# Shaping a minibinder against an actinomycete STAS domain

A tyrosine, with its broad aromatic ring, stands near the start of a serine-rich helix in our target, a STAS domain-containing protein from Actinomycetes. Facing it is a helical minibinder of 75 residues.

Target sequence: MSLTWTTPQPGVARVHVAGDLDYDSADALTSGVDDRVRIGDLRELRVDCSDLAYCDSYGLSSLLMVRRRTASAGVPMHLDNRGPGLERLLRVTKTLDHLTGGTAGVREEQFDS

Starting binder: SFELLRYQAEFWLALLYGEGIDDKELEEMGKEAARLFKERGEPKGLRWAIRQLRKDVKDDPEKRRILEEVEKELN

Co-folded model of the target and the binder:
Amino acid sequence: MSLTWTTPQPGVARVHVAGDLDYDSADALTSGVDDRVRIGDLRELRVDCSDLAYCDSYGLSSLLMVRRRTASAGVPMHLDNRGPGLERLLRVTKTLDHLTGGTAGVREEQFDS
Amino acid sequence: SFELLRYQAEFWLALLYGEGIDDKELEEMGKEAARLFKERGEPKGLRWAIRQLRKDVKDDPEKRRILEEVEKELN
């Protein structure tokens, strides 16, 4: 598993998560986000899920924590390039809308799933 | 496999963002998740989640009490 951080624009942090989001990587992800929020110049977080292979209880917790950290700081978060496995996990756990920003911004017809 | 994670997520979201759920219902959700994780031999994942939640529950004494009870159930 690897995390690669980039800054595509000032104030935008992108983290590419490759491999398993589990006990070994969950701490690294949340710590990396905490560090960037603490600096105070973060305006947007992009989590690139294109190579995310596996997500367990620790992984789900880390995504939920990241969402809470960024929300508390007023920082929008995006889970880009989700594969079918992660999509299914988020739907079954009913966390998809929460983690993908379906609860934020302008929403005209929220009763669709 | 995703069934355990659903119980964890349900409790997590209800604890932090729940609407219309009283403290007794919230505690029972957490204890149910704890029993299931323990029965499946996987208590560490939920214990880790509880410890993260304790950090995020500002000065809410009732939510802190609930997390303590859920952790006891898991132990």

Every structure and every verdict on binding here comes from computation, not measurement. Each trial makes one or more substitutions in the parent, the best design up to that point.

At the outset, the binder's first helix runs past the target's Ser57, Ser61, Leu89 and His98, while its third helix meets the target's Tyr58, Met65, Arg68 and Arg69.

## Trial 1: R6I

R6I is predicted to bind more weakly than the parent. The binder's Arg6 rests on the target's Thr93, close to the like charge of Lys94. Isoleucine removes that charge and adds contact with the target's Val92, while binder Trp48 reaches target Asp27. However, binder Gln8 loses its hydrogen bond to the side chain of target Ser57, and binder Trp48 and Gln52 leave target Met65. These distant losses may outweigh the local gain.

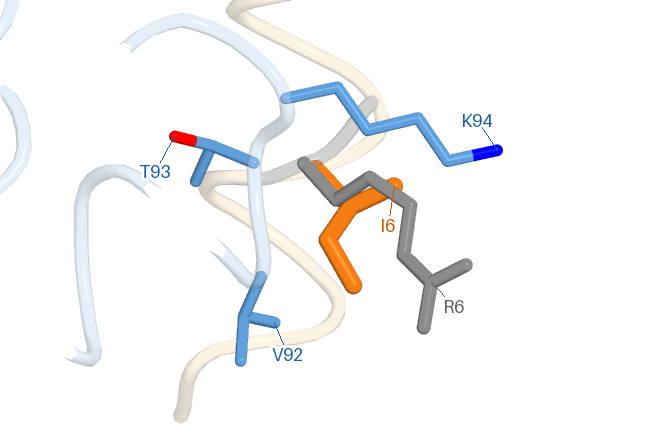
R6I near the target's Val92, Thr93 and Lys94, with the old side chain gray, the new one orange and target residues blue. Only one of the repeated predictions is pictured each time, with dashes for its possible hydrogen bonds; the text follows the consensus of the predictions, so the two can differ.

## Trial 2: Q52N

Predicted binding is reduced with Q52N. On the binder's third helix, glutamine and the shorter asparagine both lie against the target's Met65, so the contacts do not explain the drop.

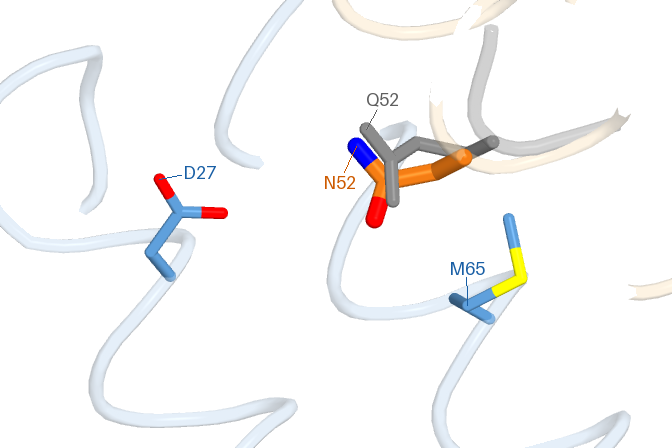
Q52N with the target's Asp27 and Met65.

## Trial 3: L16P

L16P scores far below the parent. Proline still touches the target's Arg68, as leucine does, but it lacks the backbone NH that a helix needs and probably distorts the binder's first helix. Binder Trp12 gains target Arg68, binder Trp48 trades target Met65 for Ser62, and binder Gln8 loses its side-chain bond to target Ser57.

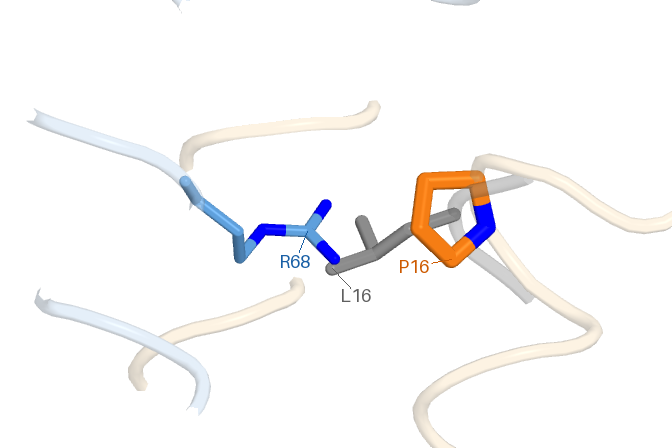
L16P beside the target's Arg68.

## Trial 4: L5I+Q8I+A49R

L5I+Q8I+A49R is much less likely to bind, by the model, which finds no reliable placement for it. In the parent, binder Leu5 nestles against the target's Asp56, Ser57 and Leu89, binder Gln8 hydrogen-bonds to the target's Ser57 and Ser61, and binder Ala49 grazes that same Ser61. An isoleucine side chain cannot make those bonds, and arginine may crowd the space, but the substitutions cannot be judged separately.

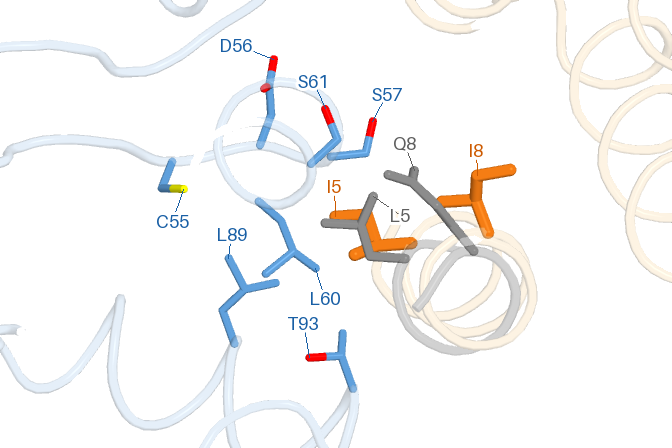
L5I and Q8I among target residues including Asp56, Ser57, Ser61 and Leu89.

## Trial 5: L46Q

L46Q is a much poorer predicted binder. The binder's Leu46 only brushes the target's Ser57, and glutamine makes no lasting contact. Binder Tyr17, Gly45 and Trp48 pick up contacts with target Arg68, Tyr58 and Asp27, respectively, but the hold on target Met65 and the bond to the Ser57 side chain disappear. Leucine may matter mainly for seating the binder's own helices.

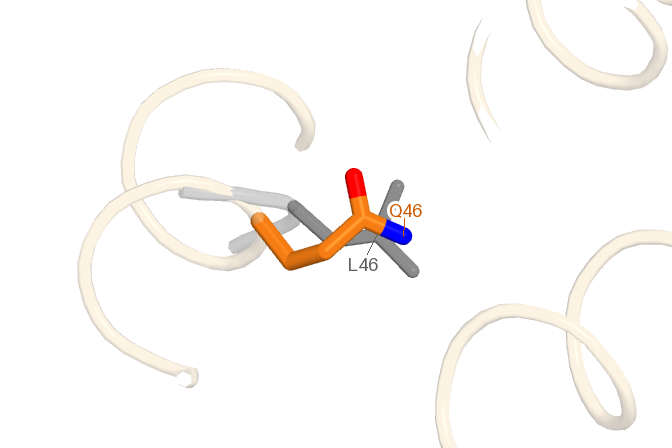
L46Q, with no target residue close enough to draw.

## Trial 6: F2L

F2L is predicted to bind more tightly, and it becomes the parent. At the start of the binder's first helix, leucine covers the same target residues as phenylalanine: Arg88, Leu89 and Val92. A smaller, more flexible side chain may fit this largely greasy patch better, though the contacts alone show no difference.

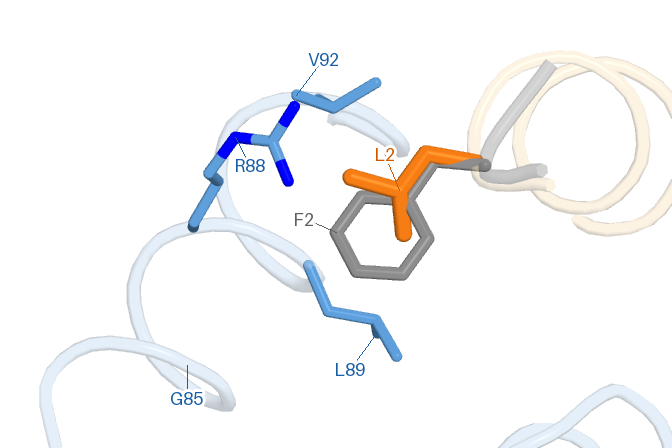
F2L against the target's Arg88, Leu89 and Val92.

## Trial 7: K44Y

With K44Y, predicted binding is essentially unchanged, so the parent stays. The binder's Lys44 skims the target's Tyr58, whereas the new tyrosine hydrogen-bonds to it through the backbone. That bond does not use the added ring and brings no evident benefit.

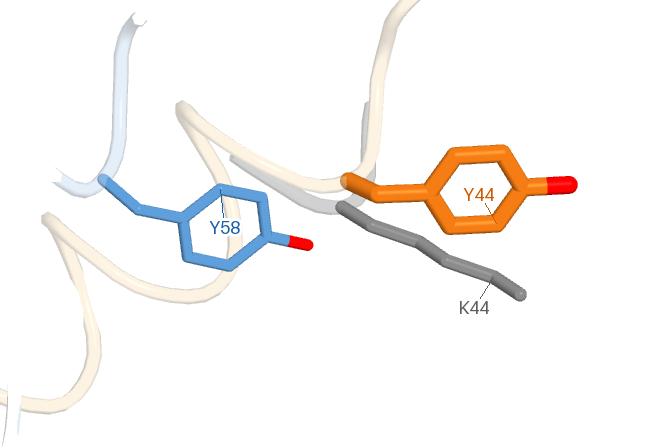
K44Y next to the target's Tyr58.

## Trial 8: L46I

L46I is predicted to bind much more weakly. Both side chains make only glancing contact with the target's Ser57, yet binder Trp48 and Gln52 again come away from target Met65. Since glutamine and isoleucine both fare badly here, the third helix seems to depend on leucine's particular shape, beyond its hydrophobicity.

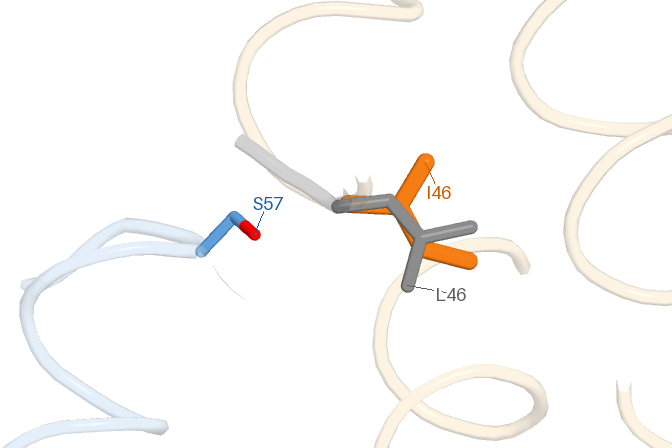
L46I near the target's Ser57.

## Trial 9: Q8K

Predicted binding falls sharply with Q8K, and the complex can no longer be modelled with confidence. The binder's Gln8 bonds to the backbone and side chain of target Ser57, and to target Ser61. Lysine is longer, charged and unable to accept a hydrogen bond, so it probably cannot reproduce the amide's fit.

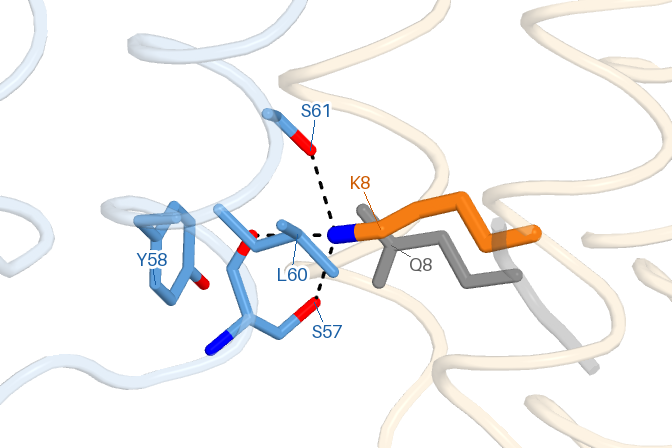
Q8K with the target's Ser57, Tyr58, Leu60 and Ser61.

## Trial 10: W48E

W48E scores far below the parent and has no dependable docked position. The binder's Trp48 spreads across the target's Ala26, Tyr58, Ser61 and Met65. Glutamate gives up that broad ring and brings negative charge near the target's Asp27, either of which could be costly.

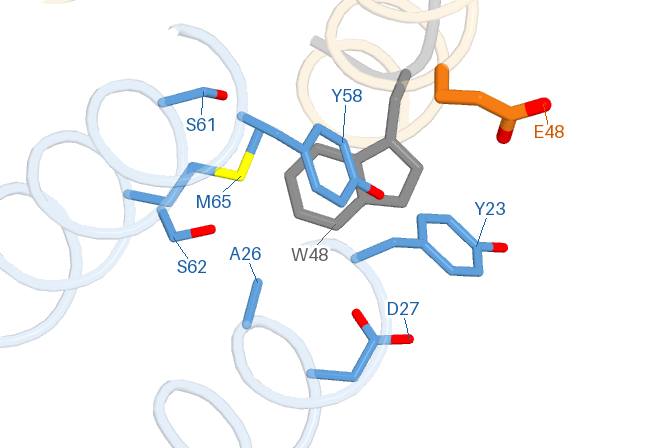
W48E amid target residues including Ala26, Asp27, Tyr58, Ser61 and Met65.

## Trial 11: R6Q+L13T+A49S

R6Q+L13T+A49S is a far poorer predicted binder, and its placement is uncertain. In the parent, binder Arg6 leans on target Thr93, binder Leu13 on target His98, and binder Ala49 lightly on target Ser61. The replacements may reduce nonpolar packing and helix stability, but none can be singled out.

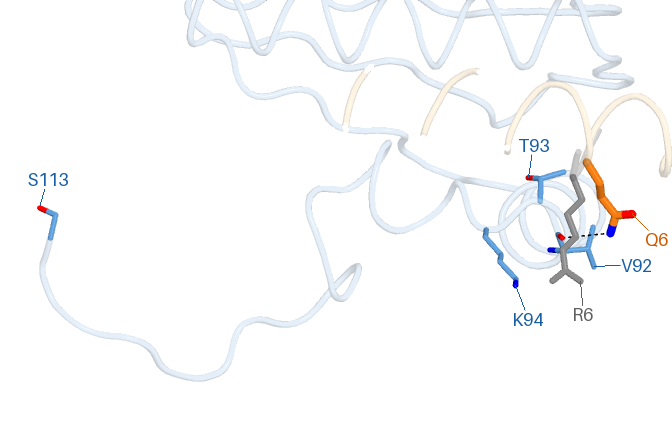
R6Q near the target's Val92, Thr93 and Lys94.

## Trial 12: L5I+L16F+F37Y

The model rates L5I+L16F+F37Y much less likely to bind. Binder residue 5 keeps the target's Ser57 and Leu89 but swaps Asp56 for Thr93. Binder Phe16 stays on target Arg68, while Tyr37, in the binder's second helix, loses phenylalanine's faint touch on target Ser57.

Elsewhere, binder Asp56 gains target Met65, binder Leu2 leaves target Arg88, and binder Gln8 no longer hydrogen-bonds to target Ser57 at all. That last loss is a plausible cause, whichever substitution produces it.

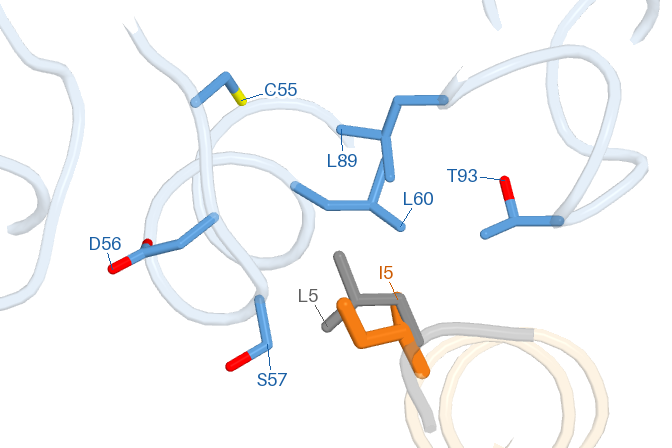
L5I among target residues including Asp56, Ser57, Leu89 and Thr93.

## Trial 13: L5H+R6Y+Y17R

Predicted binding is greatly reduced for L5H+R6Y+Y17R, which yields no trustworthy arrangement. The substitutions disturb both ends of the binder's first helix: Leu5 and Arg6 near the target's Leu89 and Thr93, and Tyr17, which in the parent lies on target His98 and hydrogen-bonds to target Arg68. An arginine there might repel Arg68, though its share of the loss is unknown.

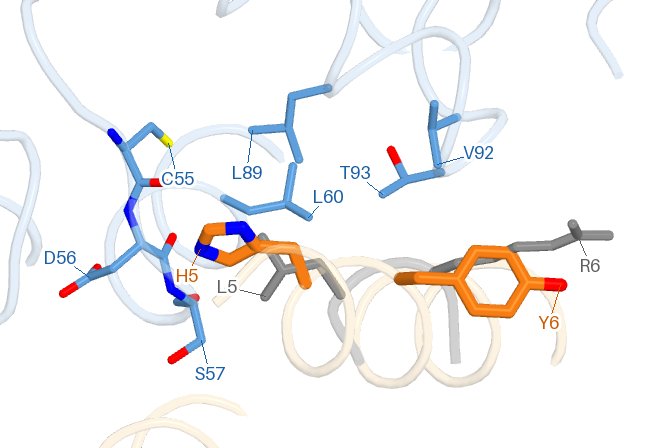
L5H and R6Y near target residues including Ser57, Leu89, Val92 and Thr93.

## Trial 14: G45L

G45L is predicted to bind far more weakly, with no convincing fit to the target. In the parent, the backbone of binder Gly45 hydrogen-bonds to target Ser57. Having no side chain lets glycine approach closely, and leucine probably cannot be accommodated.

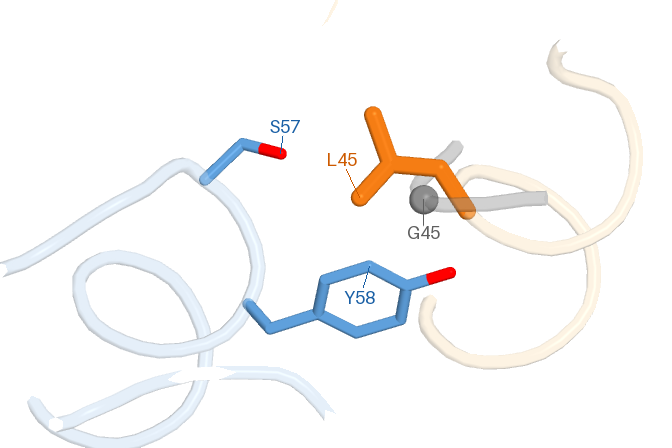
G45L beside the target's Ser57 and Tyr58.

## Trial 15: W12E+K24E+W48Y

W12E+K24E+W48Y scores above the parent and replaces it. Binder Trp12 lies across the target's Ser61, Leu64 and Met65; glutamate lets go of Met65, keeps the others and hydrogen-bonds to Ser61. Binder Tyr48 also leaves Met65, but retains a ring against the target's Ala26, Tyr58 and Ser61 and adds packing and a hydrogen bond with Asp27. Binder residue 24 has no consistent target contact either way.

Binder Gln8 keeps its bond to the backbone of target Ser57 but loses those to the serine side chains, and binder Phe37 settles onto Ser57. At target Arg68, binder Tyr17 switches from hydrogen bonding to packing, and the backbone of binder Leu16 gains a bond. The new polar pairings may drive the gain, but no substitution is tested alone.

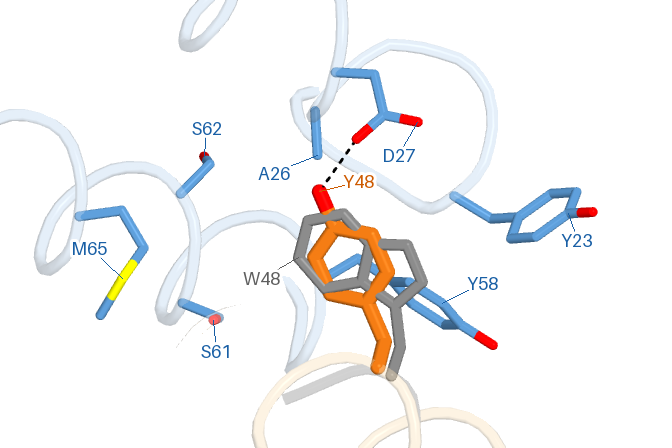
W48Y amid target residues including Ala26, Asp27, Tyr58 and Ser61.

## Trial 16: Q8Y

Q8Y is a much poorer predicted binder than its parent. Glutamine bonds to the backbone of target Ser57, whereas tyrosine packs against and bonds to target Ser61, apparently displacing binder Glu12. That glutamate forms a salt bridge with target Arg68 instead, and binder Leu16 loses its backbone bond there. Together with the lysine result, this suggests that position 8 needs glutamine's size and bonding geometry.

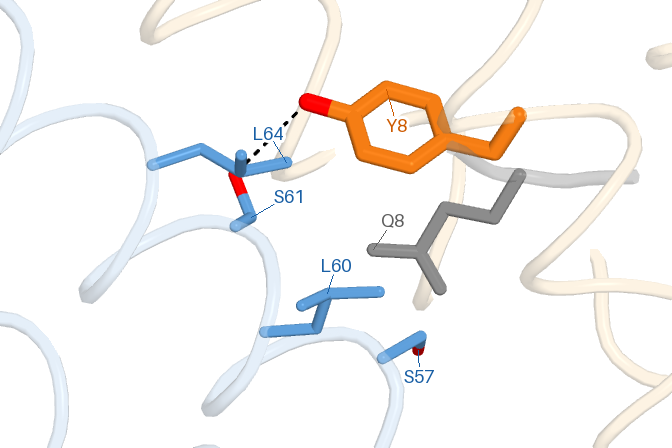
Q8Y with the target's Ser57, Leu60, Ser61 and Leu64.

## Trial 17: D56E

Predicted binding is improved by D56E, and the substitution is kept. The binder's Asp56 already forms salt bridges with the target's Arg68 and Arg69. Glutamate preserves them and also packs against the target's Met65 and Arg68. Its extra methylene plausibly supplies that contact, outweighing the loss of binder Leu16's backbone bond to Arg68.

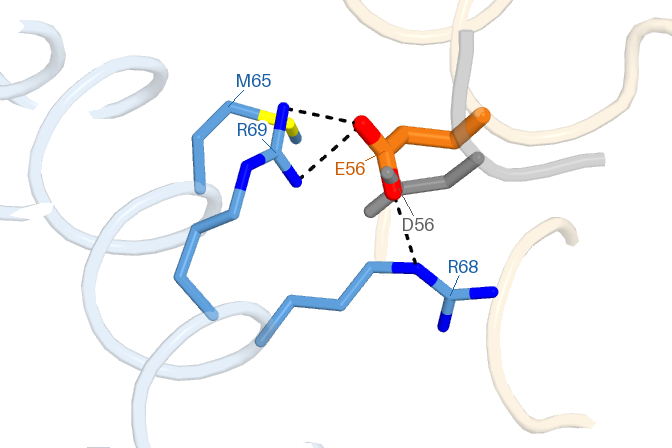
D56E facing the target's Met65, Arg68 and Arg69.

## What this target wants

The best design carries F2L+W12E+K24E+W48Y+D56E. It is predicted to bind much more tightly than the starting binder, and its interface is modelled with confidence.

Final binder: SLELLRYQAEFELALLYGEGIDDEELEEMGKEAARLFKERGEPKGLRYAIRQLRKEVKDDPEKRRILEEVEKELN

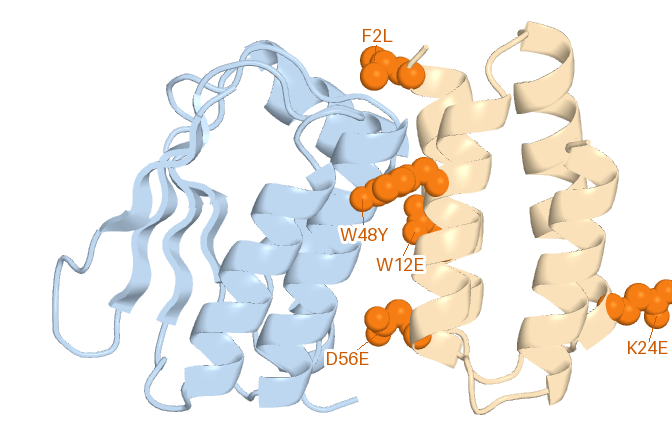
The final complex, with the target pale blue, the binder pale orange and side chains that differ from the start as orange spheres.

On the binder's first helix, the predictions favor leucine at position 2 for the target's Arg88, Leu89 and Val92, and glutamine at 8 for the backbone of target Ser57. Glutamate at 12 appears to suit target Ser61, though the evidence comes from a combined trial. Binder Leu5, Arg6, Leu13, Leu16 and Tyr17 complete this face.

On the third helix, they favor an aromatic ring at 48 beside target Tyr58, with tyrosine also able to bond to target Asp27. Glutamine at 52 covers target Met65, and glutamate at 56 pairs with the target's Arg68 and Arg69.

The predictions argue against replacing binder Gln8, adding bulk at Gly45, putting proline in the first helix or placing an acid at 48. They also favor leaving binder Leu46 alone, since even a conservative change to a residue that hardly meets the target can unsettle the modelled interface.